Mutations in a nanobody designed against a Desulfobacterales histidine kinase

The target is a histidine kinase from Desulfobacterales, or possibly one domain of it: MENIDDLKKRLEVLGDKIREVKKRLPAHSVKPHQLMSLFELEDEYDDVLLKIRKIKQGQQGGRTTTTT

The starting nanobody, numbered sequentially along its chain, is: QVQLQESGGGLVQPGGSLRLSCAASGFTVGLVTMGWFRQAPGKEREFVAASNSRRGSANYADSVKGRFTISTDNAKNTVYLQMNSLNSGDTAVYYCAAAYTDDYGVTDPSEYDYWGQGTQVTVSS

Structure prediction before any mutation:
């Protein structure tokens, strides 16, 4: 199981990558592969946040089943 | 090592203004929800404001809407609370806090992972 400190470090790496991709996006002509790269990074970022939240909920003694 | 360090508190006259700062280290403020809370003597810690830079907006307690503004400076990794039109009801210790979530509607202190030590704001009558 991933520990929360490693997940937080991964979140920082993803944040840097997302920022770099956004810097390189043109104002008026965004290519499909640039959009796909950004979507993949933001999806992974959201997955990392979800993992952090699950760990915190487990430490608080309860889990709720969710469909997402 | 995560630290949140508040500054900018002090004594101010009614109707005056202050800007609080919260310098963060050990994480990037733009990646999490940043919030401000306050606690007056004999009262529970109460929500003041929160924002998340990725989601682009802010949430405020009704008692401070229109008077307080939360903002960030990502280059300095610092969060601010601009407080205008201060009154005696604003006297409290103000705390900066951070939560690993993209939901800036989180008003419960238990949702926040990191806290500063607080800075005193006193509005003299």
């Amino acid at each position: 199981m991933e520990n929360i400190d490693d997940l937080k470090k991964r979140l920082e790496v993803l944040g840097d990558k997302i920022r770099e991709v956004k810097k390189r996006l043109p104002a008026h002509s965004v290519k499909p592969h640039q959009l796909m790269s950004l979507f993949e990074l933001e999806d992974e970022y959201d997955d990392v946040l979800l993992k952090i939240r699950k760990i915190k909920q487990g430490q608080q003694g309860g889990r709720t089943t969710t469909t997402t | 090592q995560v630290q949140l360090q508040e500054s900018g508190g002090g004594l101010v006259q009614p109707g005056g203004s202050l800007r609080l700062s919260c310098a963060a280290s050990g994480f990037t403020v733009g990646l999490v929800t940043m919030g401000w809370f306050r606690q007056a003597p004999g009262k529970e810690r109460e929500f003041v404001a929160a924002s998340n830079s990725r989601r682009g907006s802010a949430n405020y307690a009704d008692s401070v809407k229109g008077r307080f503004t939360i903002s960030t400076d990502n280059a300095k990794n610092t969060v601010y609370l601009q407080m205008n039109s201060l009154n005696s009801g604003d006297t409290a210790v103000y705390y900066c806090a951070a939560a690993y979530t993209d939901d800036y509607g989180v008003t419960d202190p238990s949702e926040y992972d990191y806290w500063g030590q607080g800075t005193q704001v006193t509005v003299s009558s």

None of these binders has been made or assayed, and all structures and outcomes are computed predictions.

The first candidate has serine in place of Gly56 and threonine in place of Ala58 in the binder's CDR2 loop, and aspartate in place of Glu111 in CDR3. Predicted affinity is lower than that of its parent, the starting design. Neither CDR2 residue had a lasting contact, and Glu111 only grazed target Arg53 and Lys56. The candidate cannot be placed reliably on the target, which these sparse contacts do not explain.

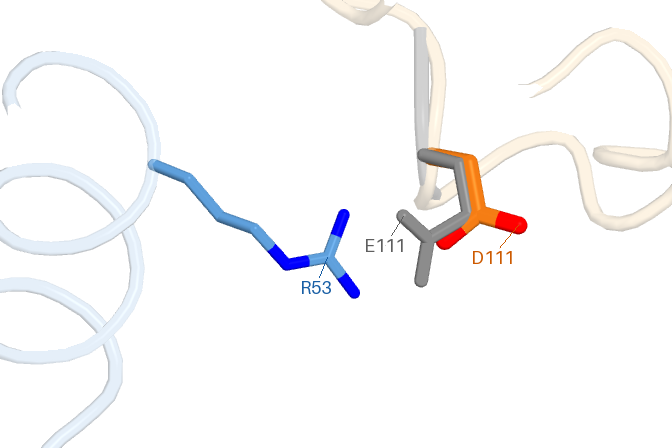
Aspartate (orange) in place of Glu111 (gray) is overlaid on the parent's pose, with target Arg53 in blue. Each close-up shows one of several predicted models, with close polar atoms joined by dashes; the text counts only contacts that most of the models share.

With serine in place of Thr28 in CDR1, and leucine in place of Tyr100 and glutamate in place of Asp102 in CDR3, the nanobody is inferior by the score. In the parent, Thr28 hydrogen-bonds to target Glu12, Tyr100 rests against target Lys8, Leu11 and Ile52, and Asp102 lies on target Leu49. No dependable binding mode emerges. Removing the aromatic ring is the least conservative change and a plausible cause.

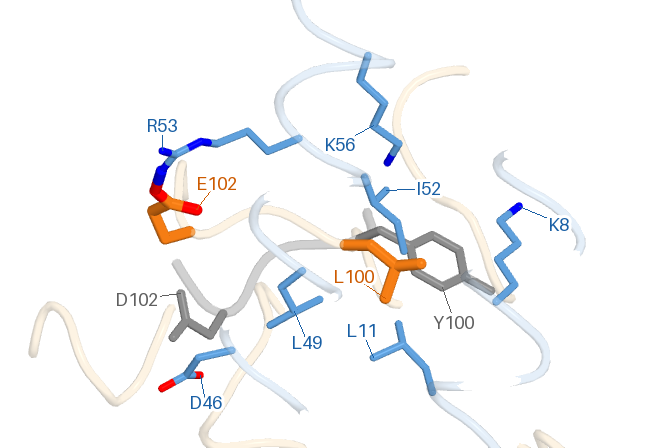
Leucine in place of Tyr100 and glutamate in place of Asp102 appear with target Lys8, Leu11, Asp46, Leu49 and Ile52.

Serine in place of Phe27 in CDR1, methionine in place of Arg54 in CDR2 and leucine in place of Tyr100 give a much lower predicted affinity. Phe27 only brushed target Glu12, but Arg54 lay against target Tyr45 and formed a salt bridge with target Asp46. The new geometry is uncertain, although uncharged methionine cannot supply that bridge in any orientation.

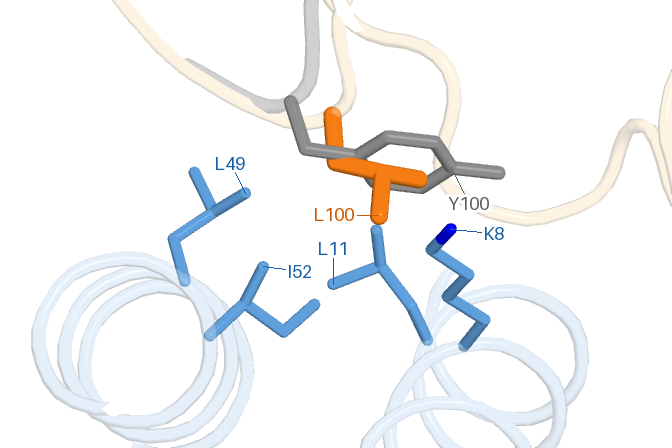
Leucine in place of Tyr100 is overlaid on the parent's pose beside target Lys8, Leu11, Leu49 and Ile52.

A candidate with threonine in place of Val32 in CDR1, glutamate in place of Ser53 in CDR2 and valine in place of Ala99 in CDR3 is far superior by the score. Neither Thr32 nor Glu53 holds a contact, and Val99 just reaches target Lys56. The larger changes occur nearby: binder Tyr100 leaves target Ile52 to lie against and hydrogen-bond with Glu12, and binder Asp113 adds a salt bridge to target Lys8. The mutations may act by adjusting the loops, though none can be credited alone. This candidate becomes the parent.

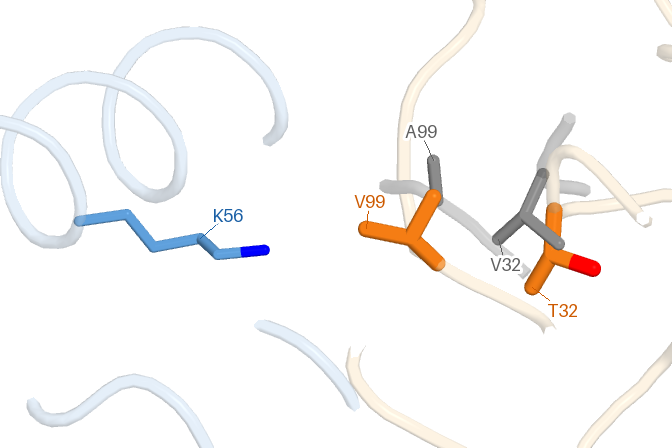
Threonine in place of Val32 and valine in place of Ala99 are shown with target Lys56.

Arginine in place of Leu31 in CDR1, serine in place of Arg54 and glutamate in place of Ser110 in CDR3 leave predicted affinity far lower. The parent's Leu31 fits against target Glu12, Gly15 and Tyr45, its Arg54 now bridges both Glu42 and Asp46 of the target, and Ser110 skims target Gln60. The candidate has no clear orientation. A long charged chain may suit the leucine site poorly, and serine cannot replace the ion pairs.

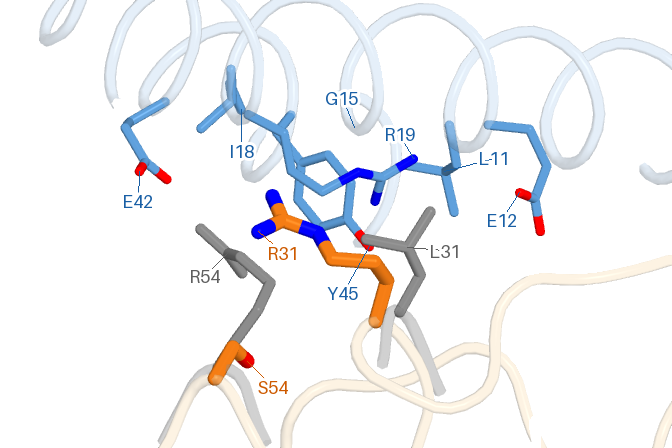
Arginine in place of Leu31 and serine in place of Arg54 are overlaid on the parent's pose near target Glu12, Gly15, Glu42 and Tyr45.

The next candidate carries histidine in place of Phe27, leucine in place of Thr28 and tryptophan in place of Asp102. By the score it is greatly inferior, and its placement is unresolved. Leucine lacks the hydroxyl that threonine offers target Glu12. Tryptophan removes a negative charge close to target Asp46, but any benefit may be outweighed by its bulk or by the CDR1 changes.

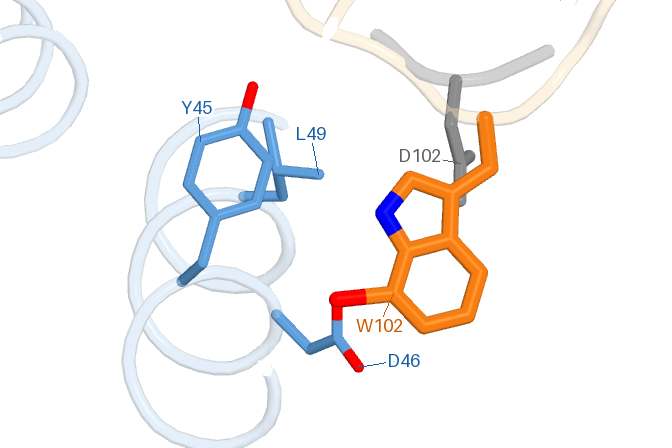
Tryptophan in place of Asp102 is drawn with target Tyr45, Asp46 and Leu49.

For valine in place of Phe27, asparagine in place of Tyr100 and tryptophan in place of Tyr114 at the end of CDR3, predicted affinity is much lower. Each parental tyrosine combines packing with a hydrogen bond, Tyr100 to target Glu12 and Tyr114 to target Lys8. No trustworthy complex is obtained, perhaps because neither replacement reproduces a ring tipped with a hydroxyl.

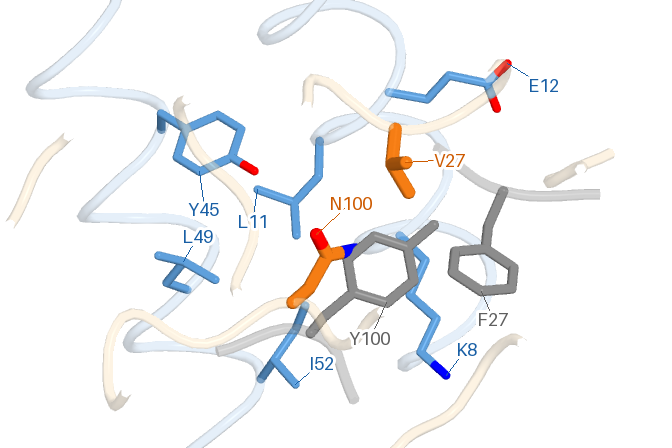
Asparagine in place of Tyr100 and valine in place of Phe27 appear with target Lys8, Leu11, Glu12 and Tyr45.

Histidine in place of Arg54, threonine in place of Tyr100 and glutamine in place of Asp113 make the design far inferior by the score. Arg54 paired with target Glu42 and Asp46, and Asp113 with target Lys8 and Lys56. The new contacts cannot be assigned, but the largely neutral replacements probably forfeit both sets of salt bridges, while threonine covers less surface than tyrosine.

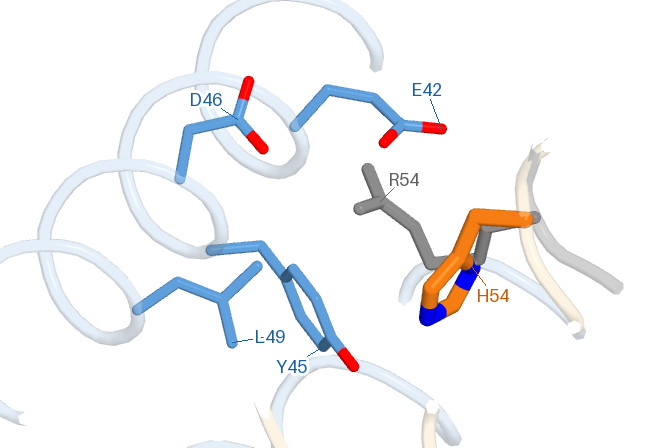
Histidine in place of Arg54 is overlaid on the parent's pose beside target Glu42, Tyr45, Asp46 and Leu49.

Another candidate combines phenylalanine in place of Arg54, tyrosine in place of Asp102 and glutamine in place of Glu111. Its predicted affinity is much lower. Phe54 lies against target Ile18 and Tyr45 without the former salt bridges, and binder Leu31 loses its packing against that tyrosine. Tyr102 keeps the contact with target Leu49, and Gln111 stays peripheral. Aromatic surface apparently fails to compensate for the lost charge pairing.

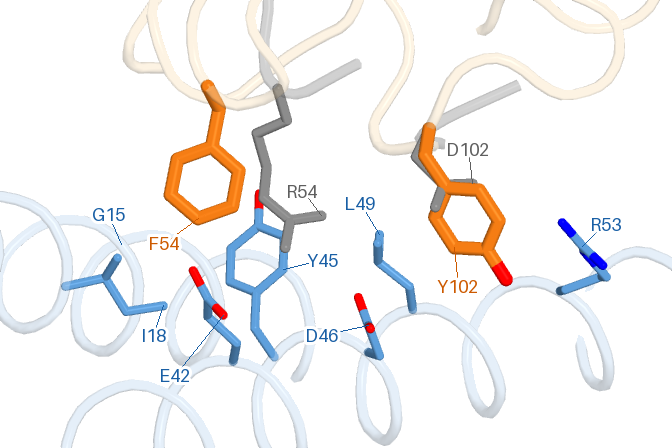
Phenylalanine in place of Arg54 and tyrosine in place of Asp102 are shown with target Ile18, Glu42, Tyr45, Asp46 and Leu49.

With valine in place of Thr28, tyrosine in place of Leu31 and leucine in place of Asp113, the candidate is markedly inferior by the score. The binder shifts, and Val28 meets target Arg19 instead of hydrogen-bonding to Glu12. Tyr31 reaches target Ile18 and hydrogen-bonds to Glu42, while Leu113 trades the lysine bridges for packing on target Glu12. Binder Arg54 also loses target Glu42 and Tyr45, so the new contacts seem a poor exchange.

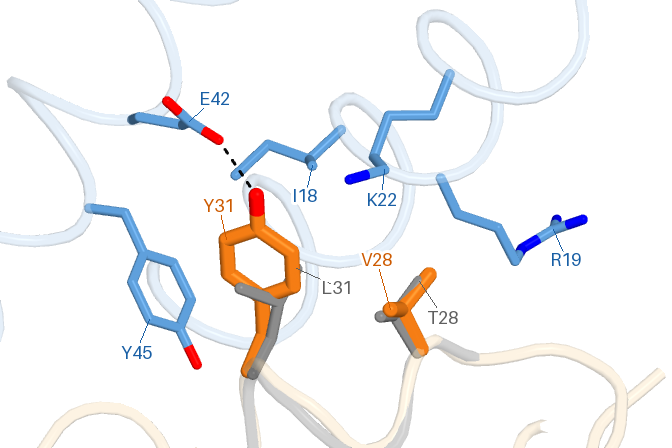
Tyrosine in place of Leu31 and valine in place of Thr28 appear, with the parent superimposed, near target Ile18, Arg19, Glu42 and Tyr45.

Valine in place of Phe27, serine in place of Thr101 in CDR3 and aspartate in place of Tyr114 yield a lower predicted affinity. Positions 27 and 101 remain marginal. Asp114 does not retain the tyrosine's contact with target Lys8, suggesting that opposite charge alone is insufficient there. CDR1 also slides, with binder Thr28 and Leu31 leaving target Glu12 and gaining Tyr45 and Glu42, respectively.

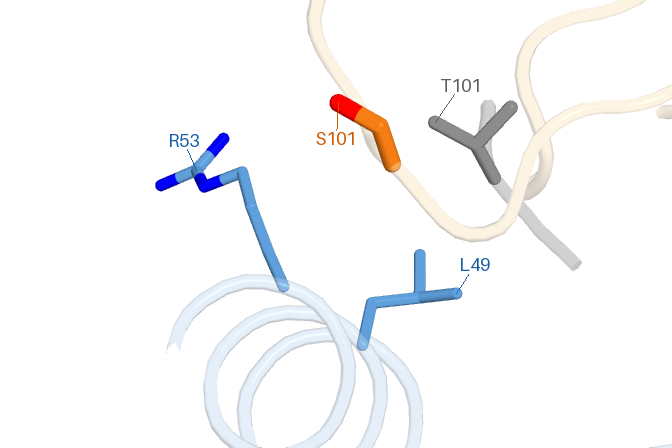
Serine in place of Thr101 is drawn with target Leu49 and Arg53.

Within CDR3, arginine in place of Tyr100, lysine in place of Ser110 and leucine in place of Tyr114 produce a candidate that is far inferior by the score. Both tyrosines had leaned on target Lys8, and no convincing arrangement is found for the mutant. Besides the loss of their rings and hydrogen bonds, a positive charge near that lysine may be unfavorable.

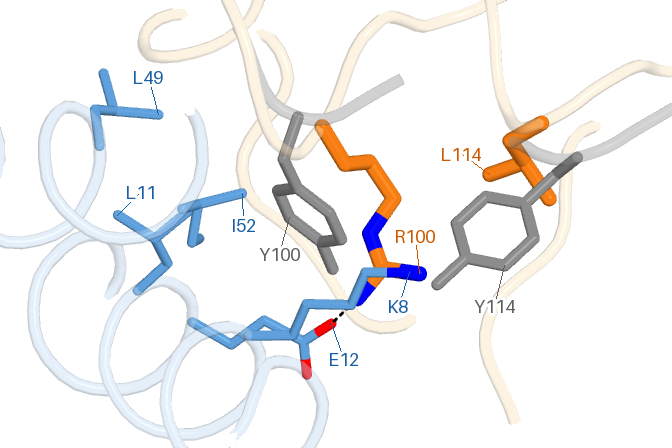
Arginine in place of Tyr100 and leucine in place of Tyr114 are shown with target Lys8, Leu11 and Glu12.

When the binder has proline in place of Leu31, isoleucine in place of Arg54 and serine in place of Thr101, predicted affinity is far lower. Pro31 keeps target Glu12 and Tyr45 but loses Gly15, Ile54 exchanges salt bridges for packing on target Gly15 and Ile18, and Ser101 stays marginal. In the shifted complex, binder Arg55 takes over the bridge to target Asp46. This appears insufficient, since CDR3 also loses the Asp102 contact with target Leu49 and the Asp113 bridge to target Lys8.

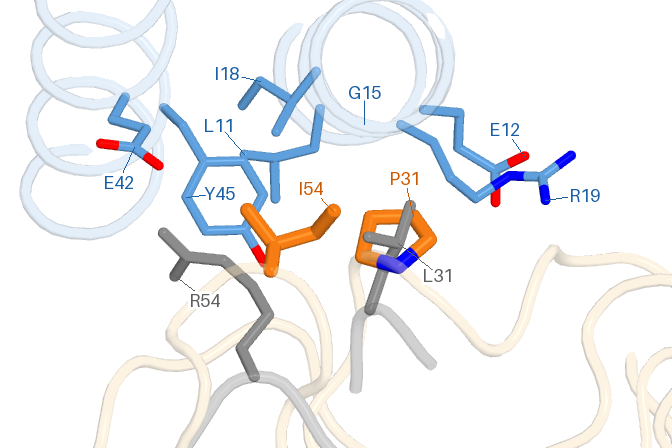
Proline in place of Leu31 and isoleucine in place of Arg54 appear with target Glu12, Gly15, Ile18 and Tyr45.

Serine in place of Gly30 in CDR1 is combined with valine in place of Thr101 and glutamate in place of Pro109 in CDR3. The result is greatly inferior by the score. Ser30 grazes target Arg19, Val101 brushes target Leu49 and Arg53 as threonine did, and position 109 has no lasting contact. The contacts do not explain the loss, though glycine and proline can both matter for loop shape.

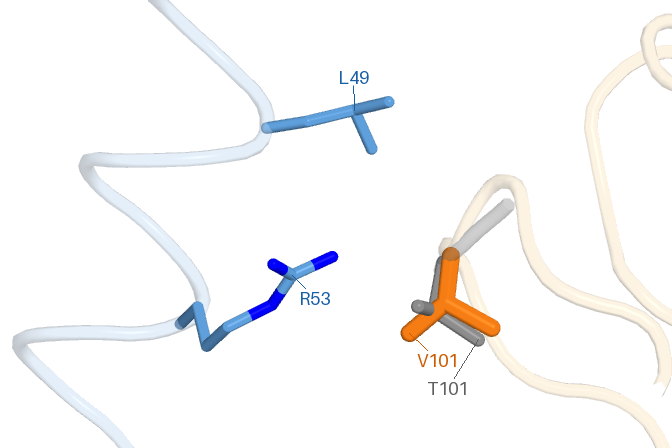
Valine in place of Thr101 is drawn with target Leu49 and Arg53.

Glycine in place of Ser57, a single mutation in CDR2, gives a higher predicted affinity. Neither residue engages the target, so the benefit is presumably indirect. Glycine permits backbone angles that are difficult for serine and might ease the loop that carries binder Arg54. The mutation is carried forward into the new parent.

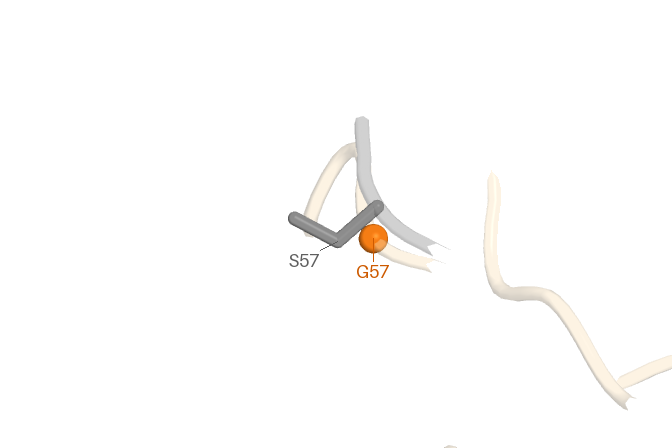
Glycine in place of Ser57 is shown, with no target residue near enough to draw.

With serine in place of Gly56 in CDR2, and leucine in place of Thr107 and proline in place of Asp108 in CDR3, the candidate is superior by the score and becomes the parent. None of these positions has a persistent target contact before or after. Proline might steady CDR3, but its effect is not isolated. Ser56 also appeared in the first candidate, so it accompanies both a loss and a gain.

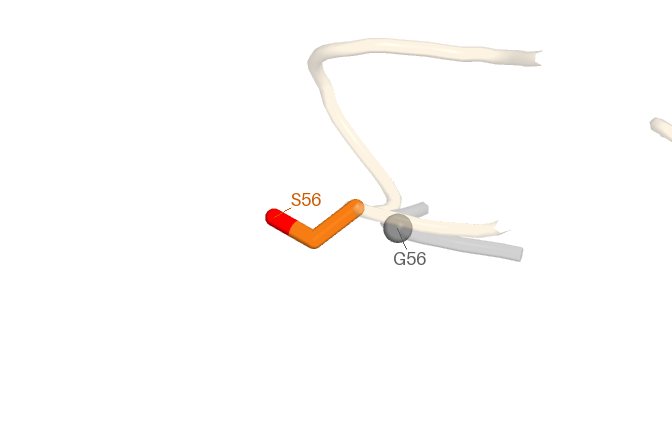
Serine in place of Gly56 is shown, with no target residue within drawing range.

Tyrosine in place of Phe27, asparagine in place of Arg54 and valine in place of Thr101 result in a much lower predicted affinity. The nanobody docks differently, with Tyr27 against target Gly15, Ile18, Arg19 and Tyr45, and Val101 against target Leu49, Ile52 and Arg53. Asn54 scarcely reaches target Arg53. More packing at two formerly marginal positions does not seem to offset losing the arginine's salt bridges and the parental orientation.

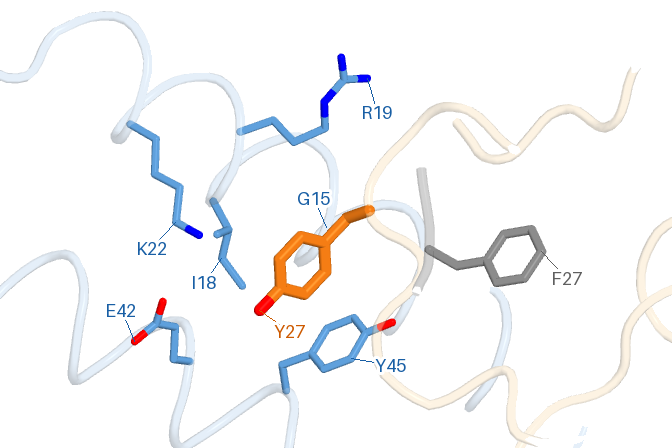
Tyrosine in place of Phe27 appears, with the parent superimposed, near target Gly15, Ile18, Arg19 and Tyr45.

In CDR1, tyrosine in place of Phe27 and isoleucine in place of both Thr28 and Leu31 leave the candidate far inferior by the score. The binder moves, with Tyr27 resting on target Arg19 and Ile31 keeping target Gly15 and Tyr45, but neither isoleucine holds target Glu12. Binder Asp102 gains a salt bridge to target Arg53, which apparently does not make up for the lost hydrogen bonds and packing.

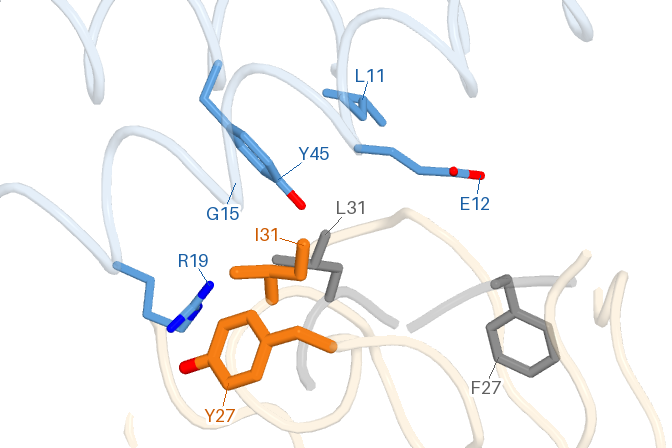
Isoleucine in place of Leu31 and tyrosine in place of Phe27 are drawn with target Glu12, Gly15, Arg19 and Tyr45.

The best design overall carries Thr32, Glu53, Ser56, Gly57, Val99, Leu107 and Pro108. Its predicted affinity is far higher than that of the starting nanobody, and its interface is modelled with confidence. Its sequence is: QVQLQESGGGLVQPGGSLRLSCAASGFTVGLTTMGWFRQAPGKEREFVAASNERRSGANYADSVKGRFTISTDNAKNTVYLQMNSLNSGDTAVYYCAAVYTDDYGVLPPSEYDYWGQGTQVTVSS

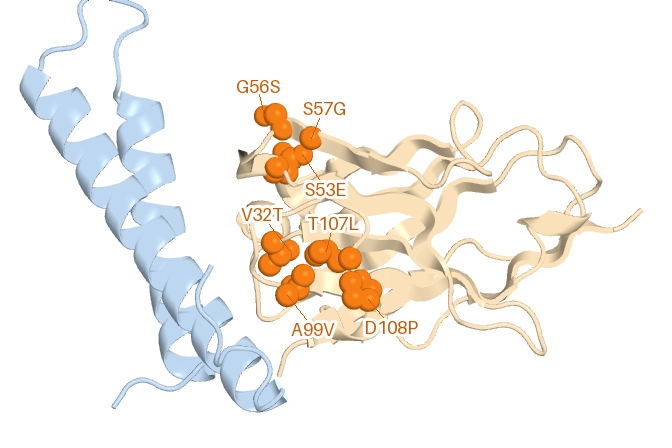
The whole complex shows the target in pale blue and the binder in pale orange, with side chains that differ from the start as orange spheres.

On this helical surface, the predictions favor matched charges combined with close packing and hydrogen bonds. Binder position 54 is best served by arginine, which pairs with target Glu42 and Asp46 while lying against Tyr45, and position 113 by aspartate, which pairs with target Lys8 and Lys56. In CDR1, Thr28 supplies hydrogen bonds to target Glu12, and Leu31 covers target Glu12, Gly15 and Tyr45, with a backbone hydrogen bond to the last. In CDR3, Tyr100 offers a ring and a hydrogen bond to the target's Lys8, Leu11 and Glu12 patch, and Tyr114 does the same for Lys8. Binder Asp102 rests on target Leu49, and although it sits near the like-charged Asp46, no candidate replacing it improves.

The predictions disfavor trading these salt bridges and hydrogen bonds for hydrophobic bulk, or moving the binder from its pose. Because the contact residues were always mutated in combinations, their individual importance is inferred. Every predicted gain keeps them intact and alters loop positions with little or no direct contact with the target.